A minibinder for a bacterial DUF4160 domain-containing protein

A surface bearing both kinds of charge poses a difficult problem in recognition, because a partner must compensate each charged group for the water it displaces. The site on this target, a bacterial DUF4160 domain-containing protein, centred on a helix with arginines toward one end and glutamates toward the other. Alanine and glycine lay among these long side chains, and loops and strands formed the rim.

Target sequence: MSELSRFLGIVVFMYFNEHNPPHVHIRYNEFRAVMDIHSFNILDGHLPARVRGLAEEWMELHQAELLSMWESKEFHKIAPLV

Starting minibinder, 73 residues: QEKPESADEFIEAIRKRNRGMSYRRLLELLSEKVGFPLDLDFASEEDDKKFEERLLKFAQTVTLEEAEAIIAQ

A model of the two together, with the target as the first chain:
Amino acid sequence: MSELSRFLGIVVFMYFNEHNPPHVHIRYNEFRAVMDIHSFNILDGHLPARVRGLAEEWMELHQAELLSMWESKEFHKIAPLV
Amino acid sequence: QEKPESADEFIEAIRKRNRGMSYRRLLELLSEKVGFPLDLDFASEEDDKKFEERLLKFAQTVTLEEAEAIIAQ
């Protein structure tokens, strides 16, 4: 597991060697979700609507970098949304 | 025809019909129209729950077409 970013109480991380489609894990308080990097759809879990909006905005800004890290499996920190 | 079971389900249904609108922008519009001013960057867990409850109640009173018309005002 590698933490990619943290902002507004939201933690974004990625696991090694997970199956496609490319995705990130989101944590916010007691909520957790898996979000698709291409579509931003929730693949599993739940988030408050506000939190999903913030996560999607961050993912859109960094989509190319997220896809690159998924493919290479070489993870690094990404700038927070704020 | 089928009513959503969650706020997220309702929002996604609208987004599928309005592909040029971001999730955040849609929440801004819905927050205004349902009379629940939610700070999209800073809200308590309680505010998130109350907003989603209000939005789901609104979703029970409209069709998707009606919701889209209201948002477009």

All structures and binding effects described here came from computational prediction rather than measurement. Each candidate was made by mutating the best binder so far, called the reference, and was compared with it.

1. When p.Leu27Gln was made, predicted binding fell sharply. Leu27, in the binder's second helix, had rested against target Ala49, whereas the glutamine variant could not be placed reliably on the target. An alanine methyl group offers an amide no hydrogen-bonding partner, so the position probably needed a nonpolar side chain. The starting design remained the reference.

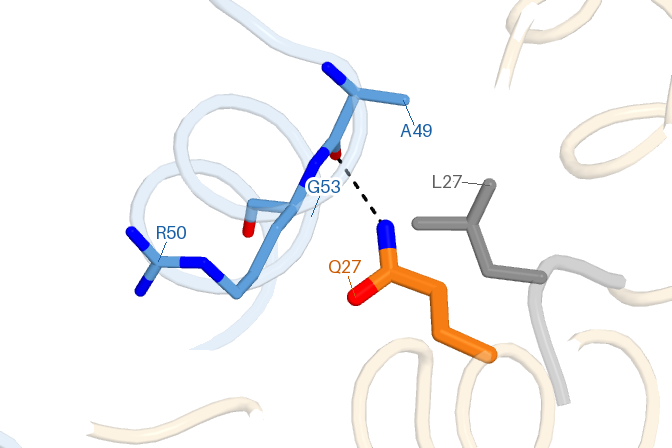
The p.Leu27Gln site, with the old side chain in gray, the new one in orange, and target Ala49, Arg50 and Gly53 in blue. Each close-up shows one of several predicted models, with close polar atoms joined by dashes; a bond that most other predictions lack is treated as absent in the text.

2. The predicted consequence of p.Arg24Met with p.Asp48Ala was greatly weakened binding. Binder Arg24, in the second helix, had formed a salt bridge with target Glu57. Binder Asp48, in the third, had lain against target Pro48 and paired with target Arg50. No dependable complex emerged without these charges. Either loss could have been responsible, and neither mutation was kept.

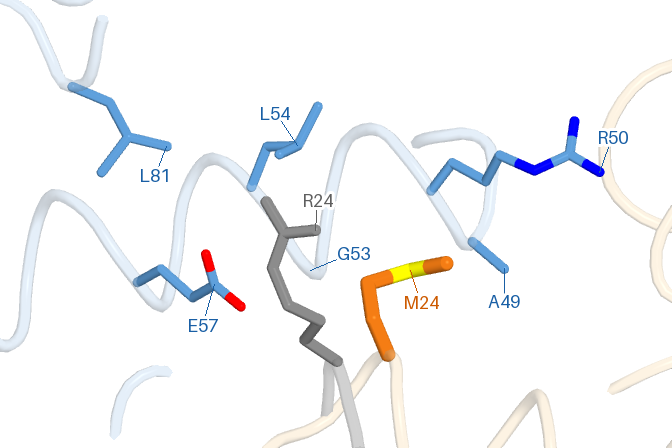
The p.Arg24Met site, with target residues including Gly53, Leu54 and Glu57.

3. Computed affinity following p.Leu38Asp turned out far lower. The binder's loop residue Leu38 had leaned on target Arg50, and the variant had no well-defined binding mode. Aspartate might seem a natural partner for arginine, but arginine also offers methylene groups and a flat face for packing. The leucine probably used that surface, which a short, strongly hydrated carboxylate would cover poorly.

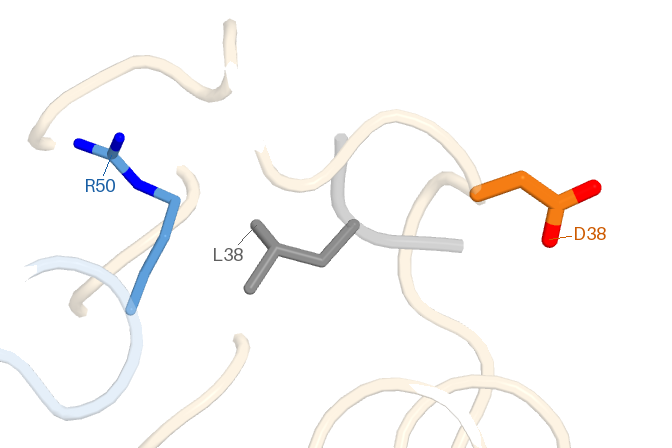
The p.Leu38Asp variant laid onto the reference pose, beside target Arg50.

4. The modelled verdict on p.Asp8Tyr with p.Asp48Trp was much poorer binding. Asp8, in the binder's first helix, had paired with target Arg52, as binder Asp48 had with target Arg50. With aromatic rings replacing both acids, the binder's placement became uncertain. Lost charge pairing and added bulk were both plausible causes, but the two positions could not be judged separately.

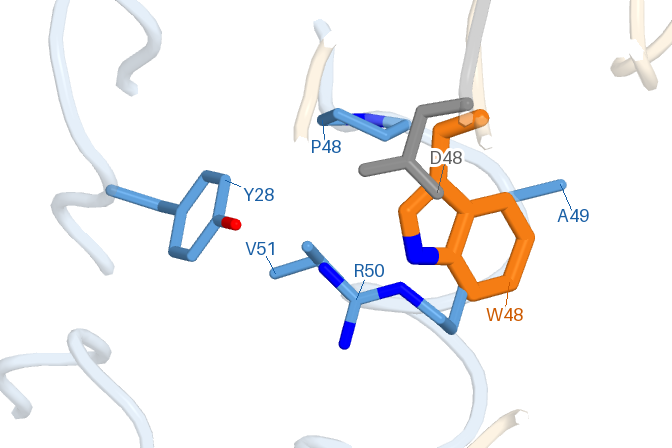
The p.Asp48Trp site overlaid on the reference pose, with target Tyr28 and Pro48 through Val51.

5. With p.Leu40Asp and p.Asp48Ile included, the candidate was predicted to bind far less well than the reference. Binder Leu40, in a loop, had only grazed target Arg50 and Leu54, while binder Asp48 had supplied the salt bridge to that arginine. No reliable arrangement was found. An acid in the loop apparently did not make up for the one removed from the helix, and may have been harmful itself.

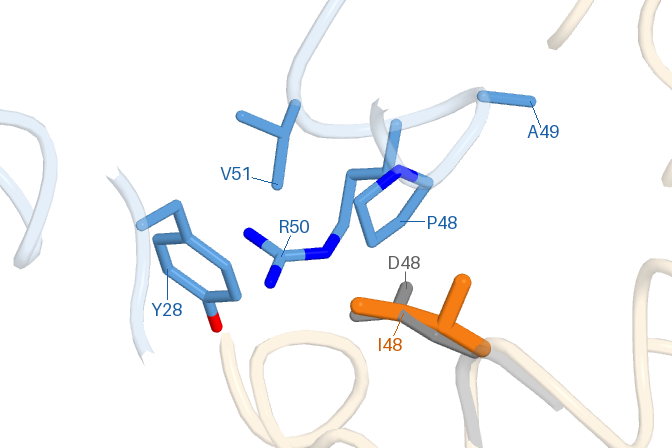
The p.Asp48Ile site overlaid on the reference pose, with target Tyr28 and Pro48 through Val51.

6. When the binder took on p.Glu12Tyr, its predicted engagement was impaired. Glu12, in the first helix, had lain along target Arg52 and formed a salt bridge with it, whereas tyrosine merely brushed target Glu56. Binder Leu40 settled against target Arg50, but binder Tyr23 and Arg24 lost contact with target Ala49 and Glu57, respectively. The ring seemed to offer little in exchange for the lost ion pairs.

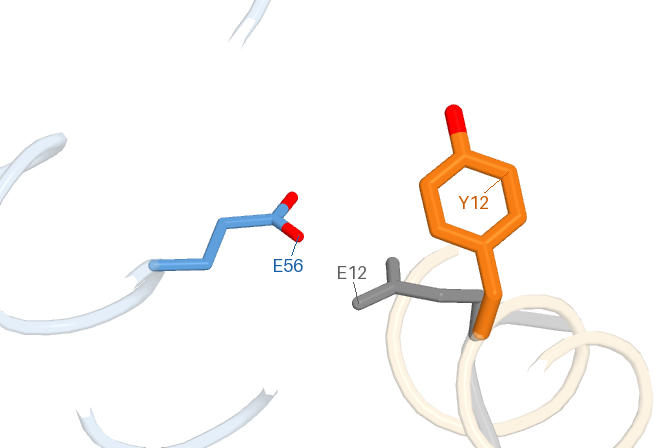
The p.Glu12Tyr site and target Glu56, with the old binder laid onto the new pose.

7. Making p.Glu52Val sent predicted binding steeply down. Glu52, in the binder's third helix, had sat against target Ala49 and hydrogen-bonded to its backbone. The variant yielded no trustworthy complex. Backbone amides at the start of a helix often need an outside acceptor, a role that glutamate probably filled and a valine side chain could not.

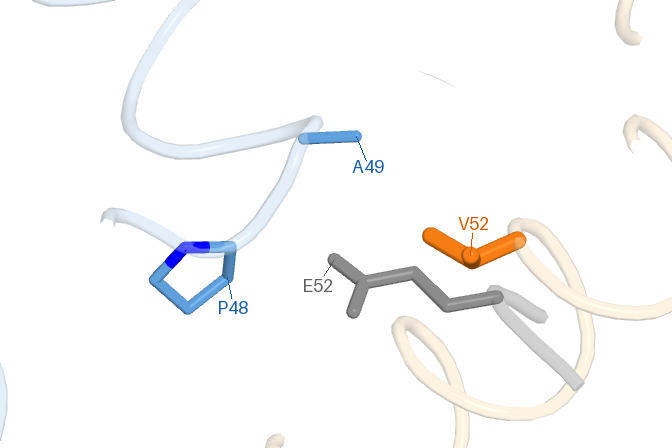
The p.Glu52Val site beside target Pro48 and Ala49.

8. The computed consequence of p.Phe42Val was weakened binding. In the binder's loop, Phe42 had reached target Leu8, but valine held no lasting contact with the target. The smaller side chain presumably fell short of this nonpolar patch, and new packing between binder Leu40 and target Arg50 did not make up the difference.

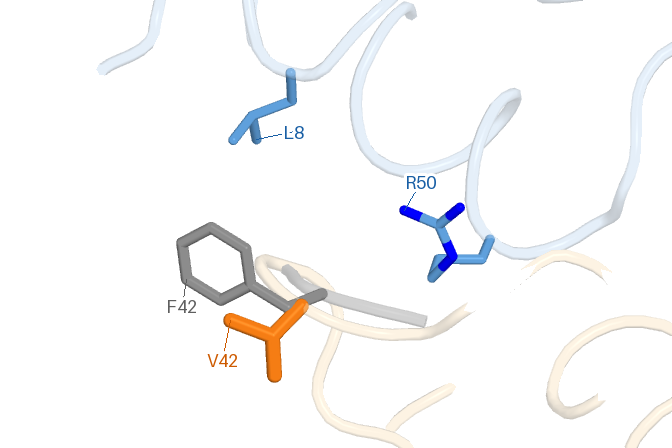
The p.Phe42Val site with target Leu8 and Arg50.

9. Predicted affinity following p.Glu12Asp proved much lower. Binder Glu12 had given target Arg52 both packing and a countercharge, and the aspartate variant could not be positioned with confidence. Since the mutation kept the charge and removed only a methylene group, reach appeared to matter here. The starting design was still the reference.

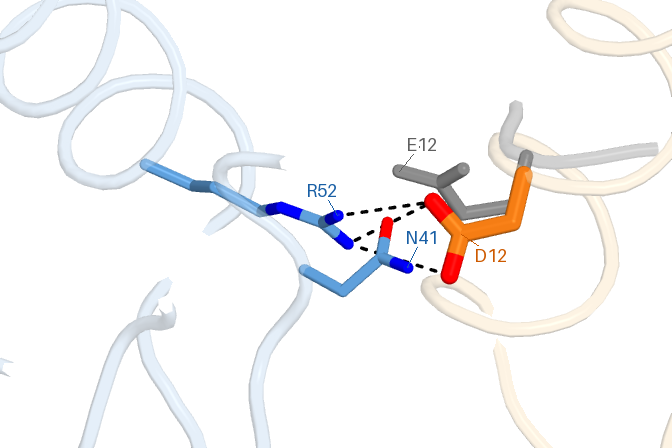
The p.Glu12Asp site with target Asn41 and Arg52.

10. For p.Glu12Arg, the modelled verdict was improved binding. The new arginine gave up the salt bridge to target Arg52 but still lay against it, despite their like charges. It also hydrogen-bonded to the target's Ser39 backbone and Asn41, and paired with target Glu56. Binder Arg15 switched from target Glu56 to Glu60, no longer crowding target Arg52, while binder Tyr23 left target Ala49 and gained packing and a hydrogen bond with target Glu56. This wider polar network, suited to a long hydrogen-bond donor, probably outweighed the repulsion. The candidate became the reference.

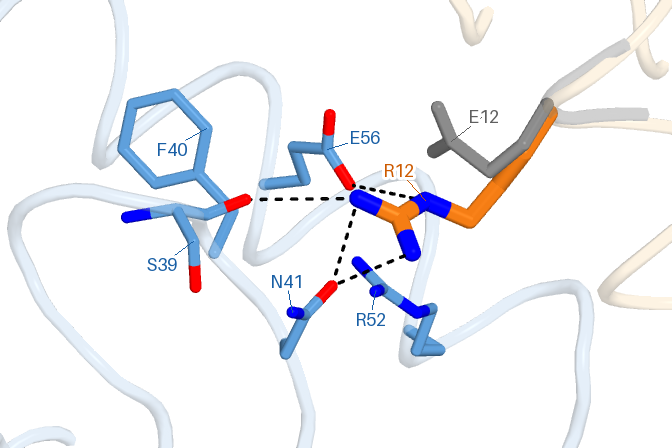
The p.Glu12Arg site with target Ser39, Phe40, Asn41, Arg52 and Glu56, the old binder laid onto the new pose.

11. Carrying p.Tyr23Lys, the binder was expected to fall far short of the reference. Tyr23, in its second helix, had covered target Gly53, Glu56 and Glu57, hydrogen-bonding to Glu56 and, through its own backbone, to Glu57. Although lysine offered these acids a countercharge, no convincing complex resulted. Glycine leaves a flat opening on a helix, which a ring probably filled better than a flexible chain could.

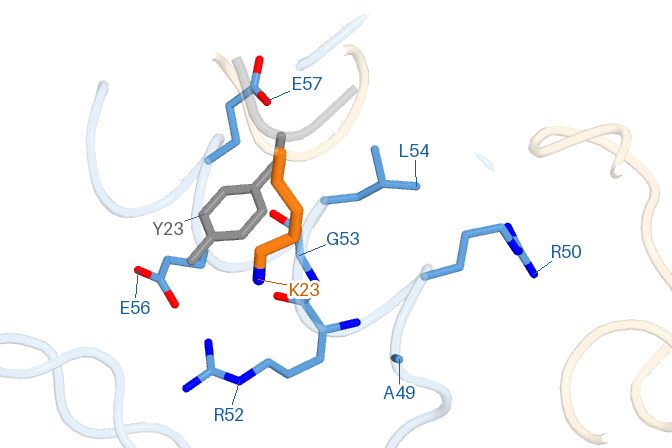
The p.Tyr23Lys variant laid onto the reference pose, with target residues including Gly53, Glu56 and Glu57.

12. When the binder acquired p.Leu38Ile and p.Ile70Leu, its predicted engagement was essentially preserved. Isoleucine at loop position 38 met target Arg50 as leucine had, and position 70, in the fourth helix, made no persistent target contact in either form. Set beside the aspartate result, this suggested that position 38 needed nonpolar bulk more than an exact shape. Neither mutation was carried forward.

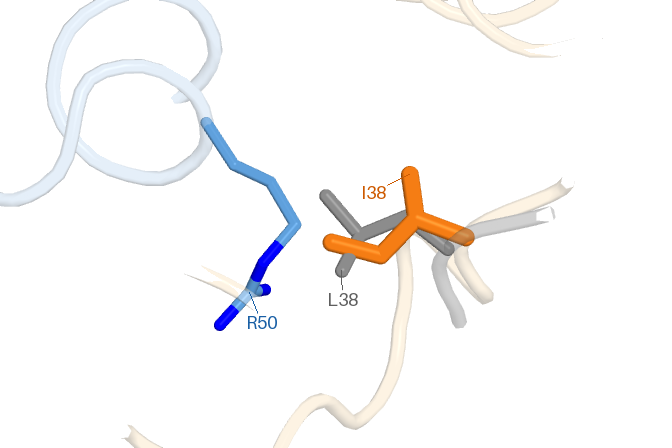
The p.Leu38Ile site beside target Arg50.

13. Once p.Arg12Phe was made, computed binding dropped a long way. Phenylalanine only skimmed target Asn41 and Arg52, without the arginine's hydrogen bonds or its salt bridge to target Glu56. Binder Tyr23 also lost its hydrogen bonds, and gains elsewhere, including renewed pairing of binder Arg15 with target Glu56, did not compensate. As with tyrosine at position 12, size seemed no substitute for a charged group with sufficient reach.

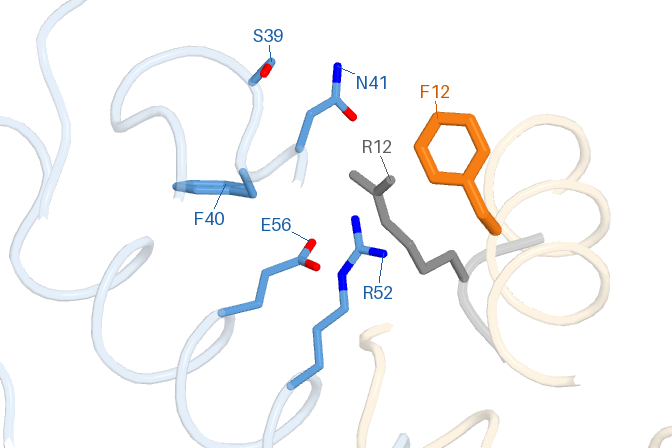
The p.Arg12Phe site with target Ser39, Phe40, Asn41, Arg52 and Glu56.

14. The expected consequence of p.Arg19Asn with p.Asp48Ser was severely weakened binding. The binder's loop residue Arg19 had paired with target Glu60, and its Asp48 with target Arg50. Neutral polar replacements left the binding mode unresolved. Every candidate lacking Asp48 had fared badly, which implicated that residue, although each had also carried a second mutation.

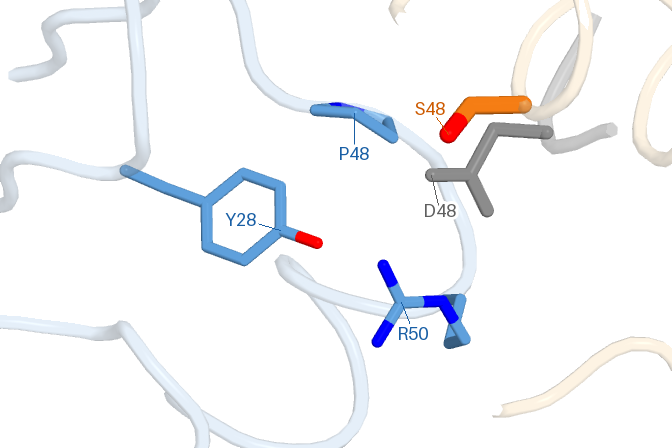
The p.Asp48Ser site overlaid on the reference pose, with target Tyr28, Pro48 and Arg50.

15. Modelled affinity following p.Leu40Met came out higher. In the reference, the binder's loop residue Leu40 lay against target Arg50 and hydrogen-bonded to it through the loop backbone. Methionine did the same, so the contacts did not explain the gain, though an unbranched chain may have fitted the arginine more easily. This candidate, carrying Arg12 and Met40, became the reference.

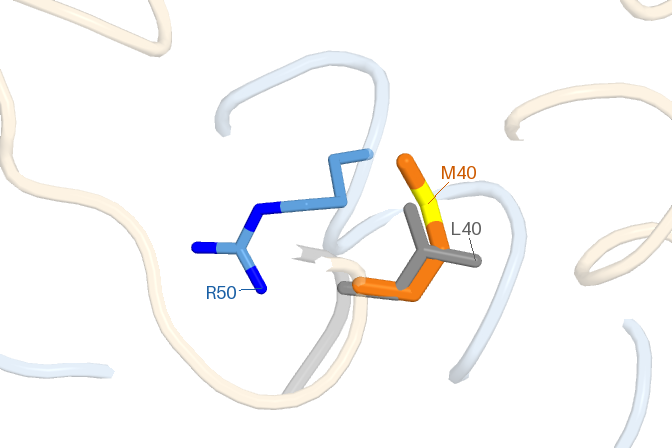
The p.Leu40Met site beside target Arg50.

16. The computed verdict on p.Asp8Trp with p.Glu65Asp was stronger binding. Binder Asp8 had touched and paired with target Arg52. Tryptophan surrendered that salt bridge and spread across target Ala49, Arg52 and Gly53, while binder Arg12 ceased to rest on that arginine. Position 65, in the binder's fourth helix, had no stable target contact before or after. A broad ring covering small residues was thus the likelier cause, although it was never tested alone, and the earlier tyrosine at position 8 had been confounded by the loss of Asp48. Both mutations entered the reference.

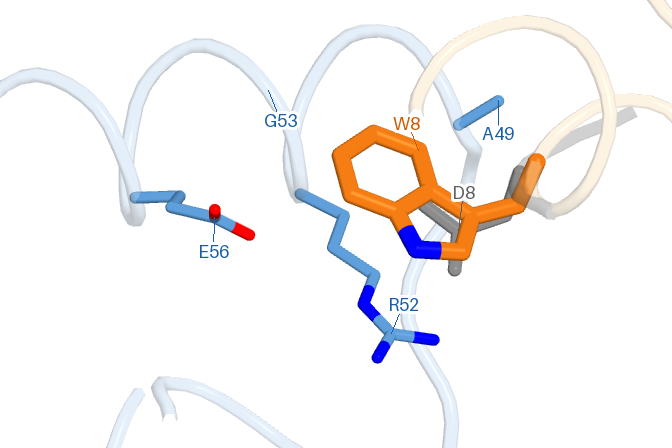
The p.Asp8Trp site with target Ala49, Arg52, Gly53 and Glu56.

17. With p.Trp8Asp and p.Arg12Glu included, the candidate was predicted to trail the reference by a wide margin. Both first-helix positions had reverted to their starting residues. Binder Glu12 regained its salt bridge with target Arg52 at the expense of the links to target Ser39, Asn41 and Glu56. Binder Asp8 made only glancing contact with target His46, Leu47 and Ala49, and binder Tyr23 released target Glu56. Matching the charge of target Arg52 seemed worth less than the ring and polar network together.

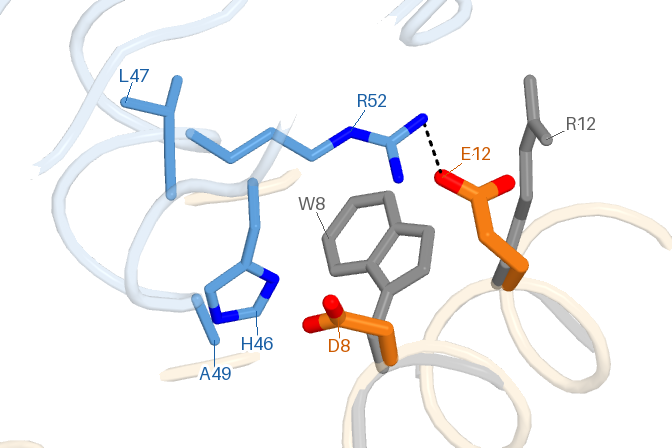
The p.Arg12Glu and p.Trp8Asp sites with target His46, Leu47, Ala49 and Arg52, the old binder laid onto the new pose.

18. When the binder took on p.Ile11Phe, its modelled engagement was badly impaired. Ile11, in the first helix, had scarcely reached target Ala49, and the variant gave no credible placement. So slight a contact did not explain the loss, but the larger ring may have crowded the interface or disturbed the binder's own fold. The reference was retained.

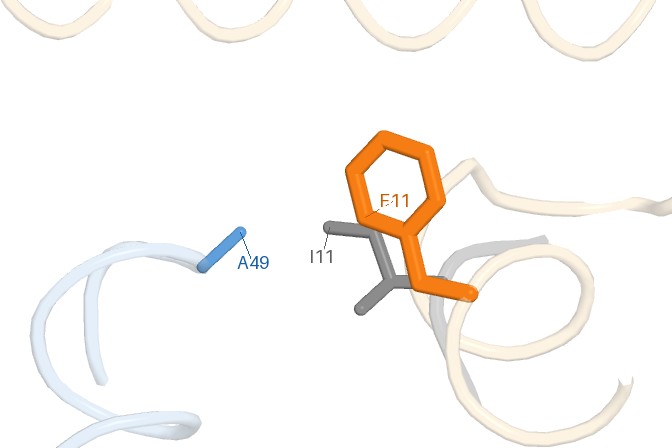
The p.Ile11Phe variant laid onto the reference pose, beside target Ala49.

The best design overall was candidate 16, which combined p.Asp8Trp, p.Glu12Arg, p.Leu40Met and p.Glu65Asp. Its interface was modelled with confidence, and its predicted binding was far better than that of the starting design.

Final sequence: QEKPESAWEFIRAIRKRNRGMSYRRLLELLSEKVGFPLDMDFASEEDDKKFEERLLKFAQTVTLDEAEAIIAQ

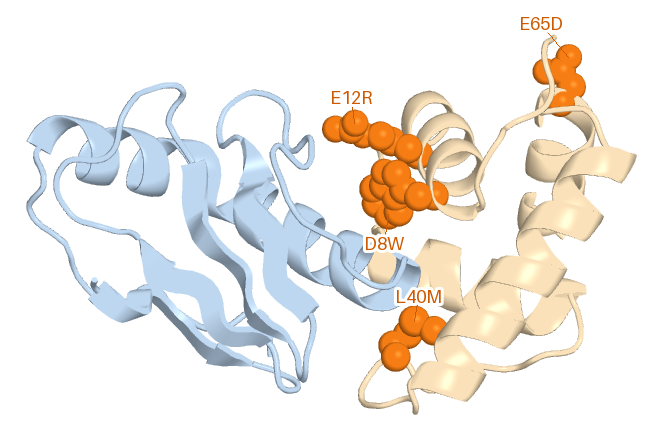
The whole final complex, with the target in pale blue, the binder in pale orange and the side chains that differ from the start as orange spheres.

The predictions favored a binder that covered the small residues of the target helix with rings and met the surrounding polar groups at the proper distance. Binder Trp8 and Tyr23 supplied the rings around target Gly53. Position 12 did best with arginine, which reached target Ser39, Asn41 and Glu56. Target Arg50 was best served by nonpolar side chains, namely binder Leu27, leucine or isoleucine at 38 and methionine at 40, with binder Asp48 as its countercharge. Binder Glu52 provided an acceptor for the backbone of target Ala49, and phenylalanine was preferred to valine at binder position 42.

The predictions disfavored polar replacements at binder positions 27 and 38, lysine at 23, valine at 52, phenylalanine at 11, a short acid or an aromatic ring at 12, and every combination that removed Asp48. Shape, reach and hydrogen bonding appeared to be better guides to this surface than opposing the nearest charge.